# Changes to a minibinder against a HigA family antidote protein

The target is the addiction module antidote protein, HigA family, from Brevundimonas.

Target sequence: MKRVVYPDRIQYRWTETDQVAKLAFPAHPGEIIRDEVLPAFGLSIVEVADALNVARPGFNNMLNGKRALTHEMALKIEAAFGVSAEMLTVAQNEYDLARARSRAREITAGIRKRAPFAA

Starting binder sequence: SEETKETIVKQAAFLIEIRLQLASTIIKMILEEGAKGGSPEETIRKVEEVIEAAGERIMQIIKEAIKELKEA

Backbone model:
Amino acid sequence: MKRVVYPDRIQYRWTETDQVAKLAFPAHPGEIIRDEVLPAFGLSIVEVADALNVARPGFNNMLNGKRALTHEMALKIEAAFGVSAEMLTVAQNEYDLARARSRAREITAGIRKRAPFAA
Amino acid sequence: SEETKETIVKQAAFLIEIRLQLASTIIKMILEEGAKGGSPEETIRKVEEVIEAAGERIMQIIKEAIKELKEA
């Protein structure tokens, strides 16, 4: 069992960024972990990377939305913090699809709709 | 747009659920530590702080959602 950290108080993350990220576009789950989960426990990126037995650069990239949150990482976050791995993996999928939709014209260039077959 | 409003509501609900899961996890830890001994009053105080902090964050999320819904 991993060492459990007991914070003296849960605090909202107050940084030079806005209080709450914009909601109009699906957030990358790594950024949610960085902005909502880690501050609630008062833990640094280094402390969490070490606790999860993951490489710091890859972990940092995931937290900044530069690397996908994998199923393995989702399970590690769930074990450590009690956040649903299912919710995290759904969030990654929704983020990926939303990004792909911003490029839909390029991605679907030359694709034609087909008439349905009569039954 | 209606699609933007739907996204705002869905994202707010997602963040609120995350915050509730965090609060539950931390409260469980506080209760487990309290069960090993110590003051019941101190255990209650720690739980109260968690509930207060979670509520404050949830209200911030709701206020942001309402702001963005007006703009959408």
């Amino acid at each position: 069992m991993k060492r459990v950290v007991y914070p003296d108080r849960i605090q909202y993350r107050w940084t030079e960024t806005d209080q709450v990220a914009k909601l109009a576009f699906p957030a990358h789950p790594g950024e949610i972990i960085r902005d909502e989960v880690l501050p609630a426990f008062g833990l640094s990126i280094v402390e969490v990377a070490d606790a999860l037995n993951v490489a710091r650069p890859g972990f940092n990239n995931m937290l900044n939305g530069k690397r996908a949150l994998t199923h393995e990482m989702a399970l590690k976050i769930e074990a450590a913090f009690g956040v649903s791995a299912e919710m995290l993996t759904v969030a990654q999928n929704e983020y990926d699809l939303a990004r792909a939709r911003s490029r839909a014209r390029e991605i679907t260039a030359g694709i034609r709709k087909r008439a349905p077959f009569a039954a | 747009s209606e699609e933007t409003k739907e996204t705002i509501v869905k994202q707010a609900a997602f963040l609120i659920e995350i915050r509730l899961q965090l609060a539950s996890t931390i409260i469980k830890m506080i209760l487990e530590e309290g069960a090993k001994g110590g003051s019941p009053e101190e255990t209650i105080r720690k739980v109260e702080e968690v509930i207060e902090a979670a509520g404050e964050r949830i209200m911030q999320i709701i206020k942001e959602a309402i702001k963005e819904l007006k703009e959408a």

All structures and outcomes described here are computed predictions, and none comes from a binding experiment.

## R19Q/A65E

In the starting binder, our first reference, R19 on helix 1 grazes target E36 and A40, while A65 on helix 2 grazes target L23. The R19Q/A65E candidate is predicted to bind far more weakly.

The binder shifts: Q19 now lies near target A27 and I32, E65 has no stable partner, and binder T7 and I8 lose packing. A new charge beside the hydrophobic target L23 may be unfavorable, but either change could be responsible.

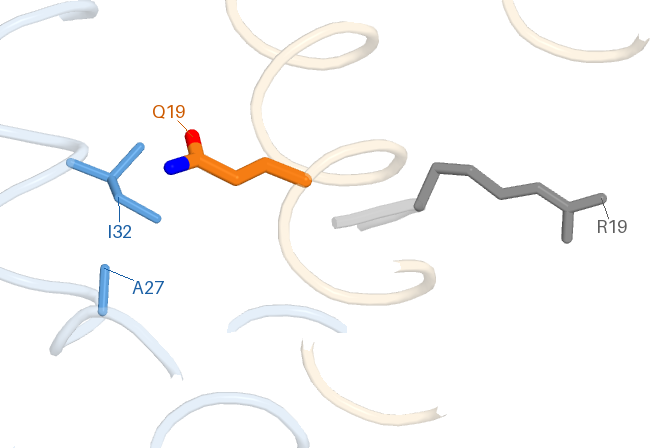
R19Q near target A27 and I32, with the old binder laid onto the new pose (old side chain gray, new one orange, target residues blue). The close-ups each come from a single predicted structure, whose polar contacts are dashed; only those that persist from model to model count as bonds in the text.

## Q21K/I26P

Binder Q21 hydrogen-bonds to the backbone of target S84, and binder I26 rests against target I10 and F41. Q21K/I26P is expected to lower affinity sharply.

Both new residues make only glancing contacts, and binder Q11 and T25 lose their hydrogen bonds to the target backbone. Proline cannot donate a helical hydrogen bond, so distortion of helix 1 plausibly adds to the local losses.

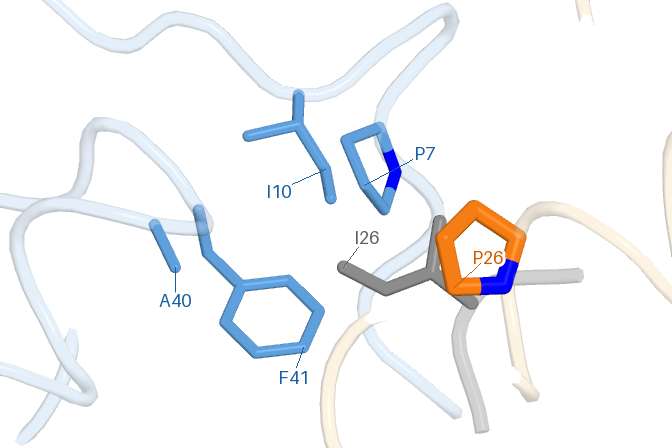
I26P with target P7, I10, A40 and F41.

## L15P/I26S

This candidate replaces binder L15, which lies against target I32, and I26, the partner of target I10 and F41. According to the structural model, L15P/I26S greatly decreases binding.

No reliable pose emerges, so we cannot read new contacts. Proline probably disturbs the helix, while serine offers little to a hydrophobic patch.

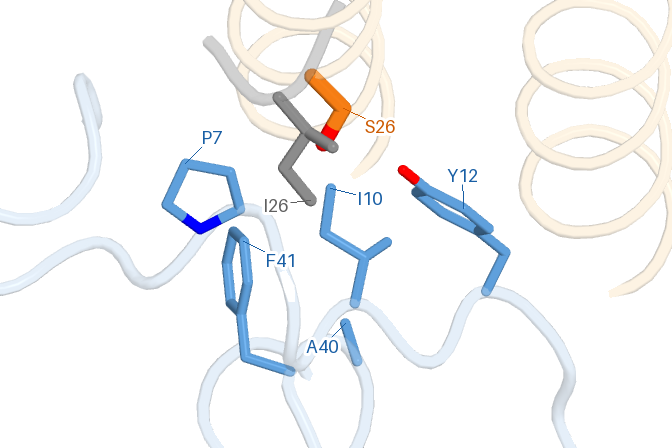
I26S with target P7, I10, Y12, A40 and F41.

## A12T/E17R

Binder A12 lightly touches target L23, and binder E17 leans on target M87. The prediction for A12T/E17R is severely impaired binding.

The binder's placement is too uncertain for contacts to explain this. Threonine's lower helix propensity and the charge reversal at position 17 are both possible causes.

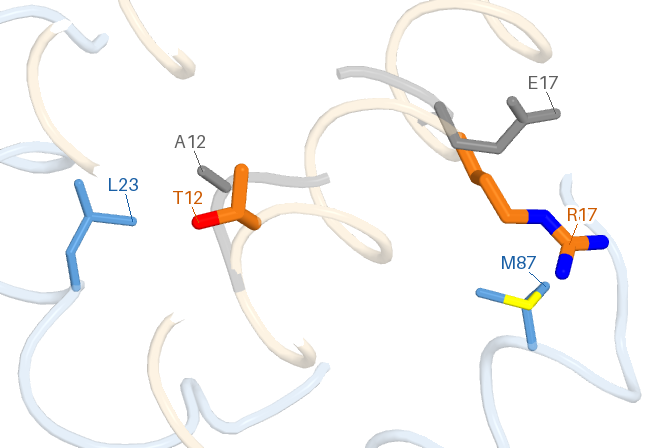
E17R and A12T with target L23 and M87.

## I26F/M29F

Binder I26 contacts target I10 and F41, and binder M29 contacts target Y6 and F41. With I26F/M29F installed, the binder is predicted to be about equivalent to the reference, which stays in place.

F26 keeps the same partners, whereas F29 finds no lasting contact. Position 26 seems to have room for a larger hydrophobic side chain, though the pair brings no net benefit.

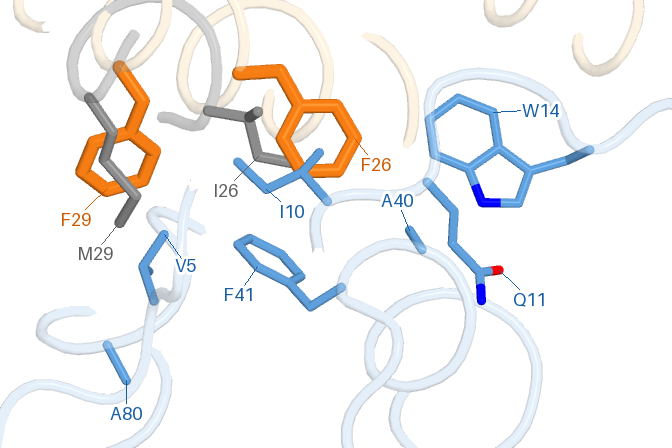
I26F and M29F among target residues including V5, I10 and F41.

## A53W/E64Q

On helix 2, binder A53 just reaches target Y12, and binder E64 lies against target V20 and L23. The A53W/E64Q candidate is expected to bind more strongly, and it becomes the reference.

W53 packs against target W14 and A40, while Q64 keeps the glutamate's partners. The added hydrophobic contact may help, as may removing a charge beside nonpolar residues. This pair cannot separate the two effects.

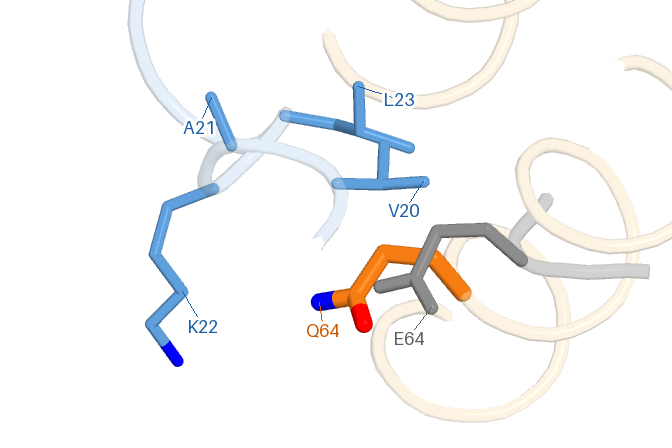
E64Q with target V20, A21, K22 and L23.

## R19H/L22I

In this reference, binder R19 forms a salt bridge with target E36, and binder L22 sits against target V37, F41 and V83. R19H/L22I is expected to raise affinity, and both changes are carried forward.

H19 packs against target E36 and hydrogen-bonds to it, while I22 retains target V37 and F41. Binder I26, M29 and I30 gain contacts with target R9, Y6 and D8, respectively. The pair may seat helix 1 better against the target's N-terminal loop.

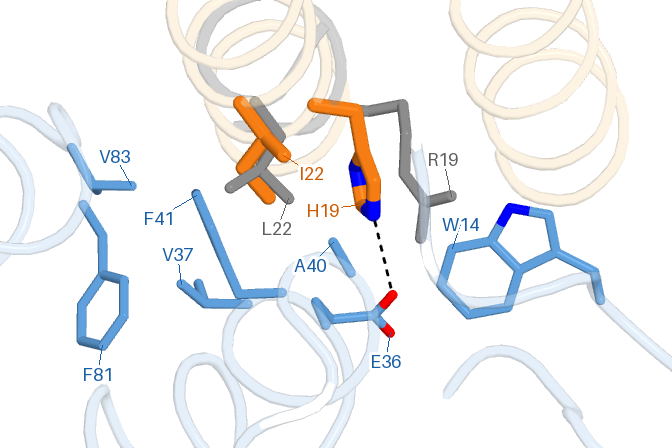
L22I and R19H with target residues including E36, V37, F41 and V83.

## K10L/Q21M

Binder K10 makes a salt bridge with target E94, and binder Q21 bonds to the backbone of target S84. In the model, K10L/Q21M decreases binding by a large margin.

L10 has no persistent partner. M21 lies against target V83, S84 and M87, but the hydrogen bond is gone. The added nonpolar packing apparently cannot repay the lost polar interactions.

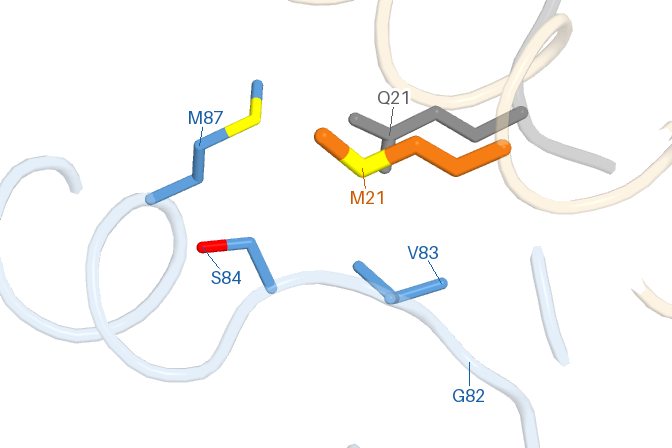
Q21M with target G82, V83, S84 and M87.

## L15D/E17D

Aspartate now replaces binder L15 and E17, which contact target I32 and M87, respectively. The computed result for L15D/E17D is greatly impaired binding.

The complex has no dependable pose. Aspartate is short, charged and a poor helix former, so it probably suits neither these hydrophobic partners nor helix 1 itself.

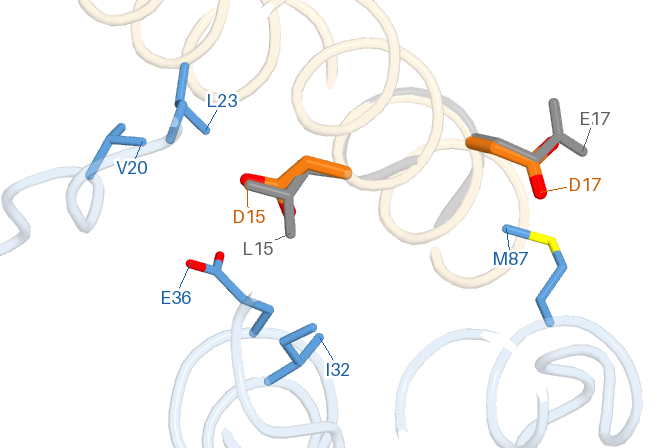
L15D and E17D laid onto the earlier design's pose, with target residues including I32 and M87.

## I30M/R57V

Binder I30 touches target D8 and R9. Binder R57 packs against target W14, hydrogen-bonds to the target D18 backbone and forms a salt bridge with target E36. With I30M/R57V installed, the design is predicted to be an inferior binder.

M30 makes no stable contact, and V57 keeps only target W14. Valine cannot reproduce arginine's polar interactions, which likely accounts for part of the decline.

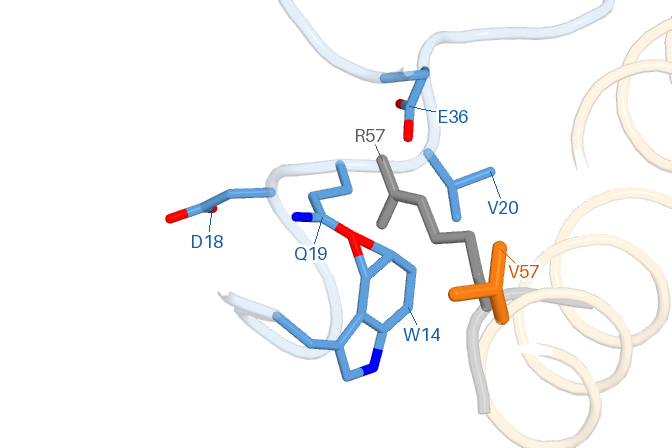
R57V with target W14, D18, Q19, V20 and E36.

## M29I/R57Y

Binder M29 rests on target Y6, while binder R57 links target W14, D18 and E36. The M29I/R57Y candidate is predicted to show much weaker binding than the reference.

Its pose is unresolved, leaving only chemical inference. Tyrosine lacks the positive charge that pairs with target E36, and branched isoleucine has less reach than methionine.

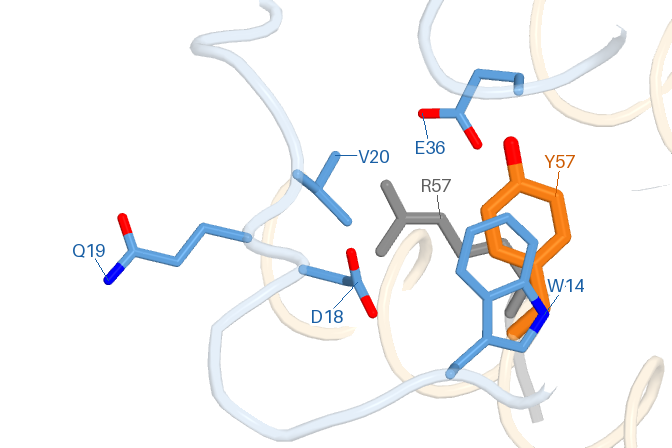
R57Y laid onto the earlier design's pose, with target W14, D18, Q19, V20 and E36.

## H19L/Q60A

Binder H19 hydrogen-bonds to target E36, and binder Q60 skims target W14, T15, D18 and V20. H19L/Q60A is expected to lower affinity.

L19 still lies against target E36 but cannot hydrogen-bond to it, and A60 only brushes target V20. Binder I26 and I30 also lose contacts with the target's N-terminal loop. Leaving the carboxylate beside a nonpolar side chain may be part of the cost.

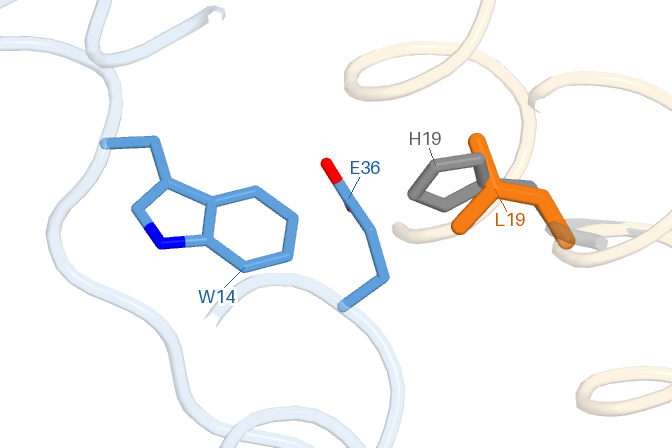
H19L with target W14 and E36.

## E52R/E68Q

Binder E52 has no regular target partner. Binder E68 packs against target K22 and L23 and hydrogen-bonds to the backbone of target L23 and A24. According to the model, E52R/E68Q decreases binding.

R52 also stays off the target, while Q68 keeps target L23 but loses K22 and A24. A carboxylate may be the better acceptor for this stretch of backbone, although an indirect effect of R52 remains possible.

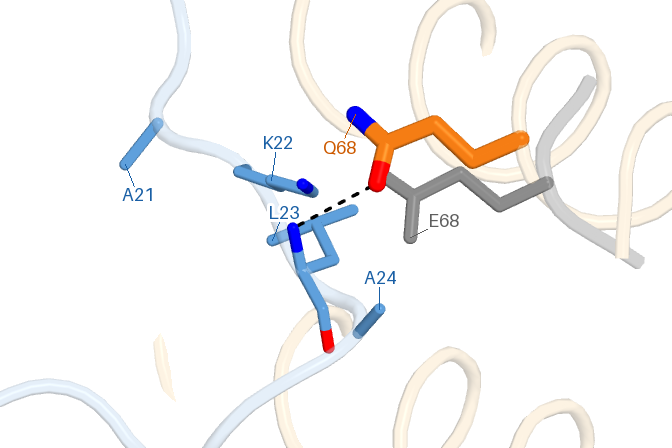
E68Q with target A21, K22, L23 and A24.

## F14M/W53A

Binder F14 sits against target I32, M87 and A91. Binder W53 contacts target I10, W14 and A40 and makes hydrogen bonds with target Y12 and W14. The prediction for F14M/W53A is improved binding, making this candidate the reference.

M14 keeps the phenylalanine's partners. A53, restored to its starting identity, packs against target Y12, which also gains a hydrogen bond with the backbone of binder H19. Flexible methionine may fit better, or removing tryptophan may let target Y12 settle against both helices. Tryptophan arrived in one favorable pair and leaves in another, so its own contribution is unknown.

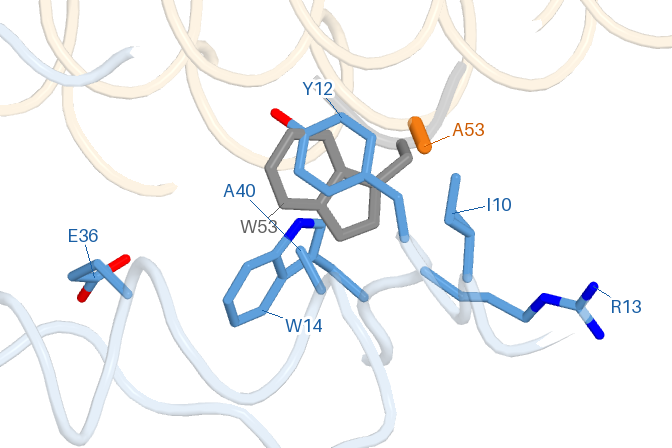
W53A with target I10, Y12, R13, W14, E36 and A40.

## H19Y/A54F

Binder H19 now hydrogen-bonds to target Y12 and E36, and binder A54 touches target Y12. With H19Y/A54F installed, the binder is modelled as far inferior.

Y19 keeps target E36 and W14 but loses the bonds to target Y12. F54 reaches target Y12, W14 and A40, yet binder I22 loses target Y12 and binder M14 loses target I32. The larger rings probably crowd this region despite adding contacts of their own.

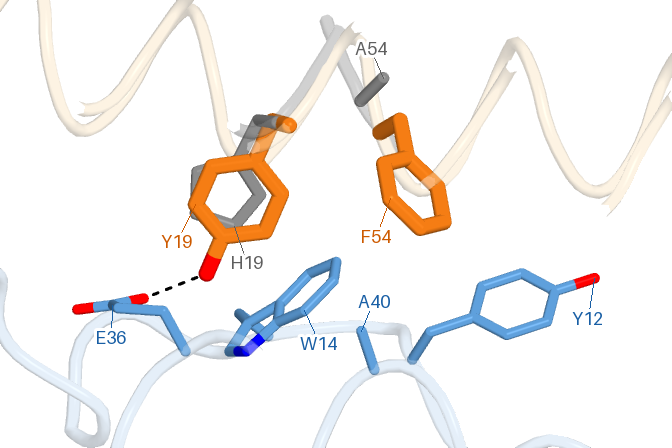
H19Y and A54F with target Y12, W14, E36 and A40.

## A12N/V50S

Binder A12 grazes target L23, and binder V50 lies against target Y12. The A12N/V50S candidate is expected to bind more weakly than the reference.

N12 remains peripheral. S50 still touches target Y12 and adds a hydrogen bond to its backbone, but binder H19 loses its own backbone bond to that residue and its packing with target W14. The new bond may hold the loop in a less favorable arrangement.

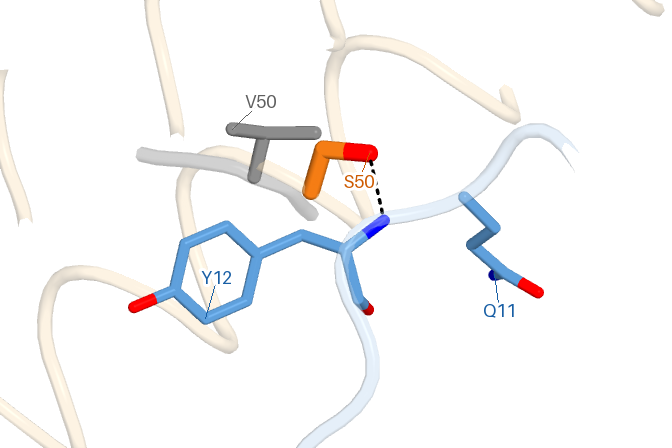
V50S with target Q11 and Y12.

## M14F/L15S

Binder M14 contacts target I32, M87 and A91, and binder L15 shares target I32. M14F/L15S is expected to reduce affinity.

F14 has the same partners as methionine, but S15 loses hold of the target, and binder I18 loses target V83. The missing leucine packing is a plausible cause, though the return to phenylalanine may contribute.

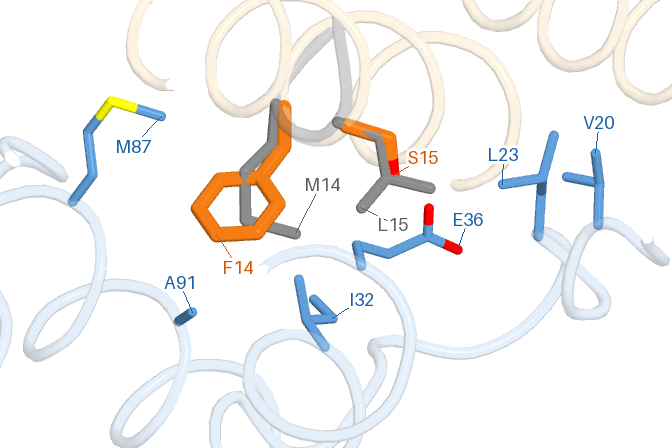
M14F and L15S with target residues including I32, M87 and A91.

## R57N/E68Q

Binder R57 engages target W14, E36 and the backbone of D18 and Q19, while binder E68 holds target K22 through A24. The structural model indicates that R57N/E68Q decreases binding.

N57 only skims target Y12, R13 and W14. Q68 bonds to the backbone of target V20 and L23 but loses A24, and binder H19 loses its bonds to target Y12. Short, neutral asparagine seems a poor substitute for arginine, although both changes may carry a cost.

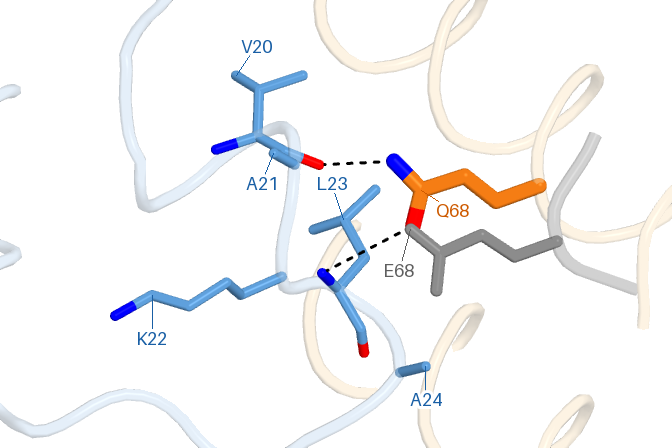
E68Q with target V20, A21, K22, L23 and A24.

## The final design

The best design is the F14M/W53A candidate. It differs from the start by F14M/R19H/L22I/E64Q and is predicted to bind far better, with a confidently modelled interface.

Final binder sequence: SEETKETIVKQAAMLIEIHLQIASTIIKMILEEGAKGGSPEETIRKVEEVIEAAGERIMQIIKQAIKELKEA

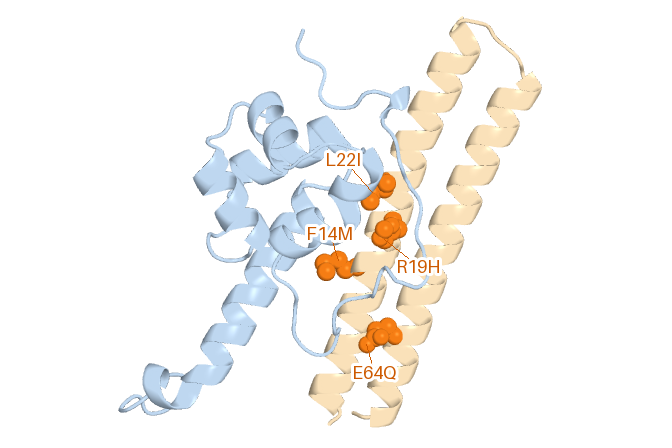
The whole final complex, with the target pale blue, the binder pale orange and side chains that differ from the start as orange spheres.

## What this target wants from a binder

The predictions favor a hydrophobic face on binder helix 1. M14, L15 and I18 cover target I32, V83, M87 and A91, while I22 and I26 cover target I10, Y12, V37 and F41. Binder position 26 also appears to accept phenylalanine.

Around this face, they favor specific polar partners. Binder Q11, Q21 and T25 hydrogen-bond to the target backbone, and binder H19 links target Y12 and E36. On helix 2, the preferred residues are arginine at 57, for target E36 and the backbone of D18 and Q19, and glutamate at 68, for the backbone of target L23 and A24. Compact, nonpolar V50, A53 and A54 accommodate target Y12, and binder I61 and Q64 rest on target V20.

Because all changes came in pairs, each single-position preference is an inference. With that caution, the predictions argue against proline in helix 1, polar residues at binder position 15, larger rings at 19 and 54 together, and giving up the polar interactions of binder K10, H19, Q21, R57 or E68.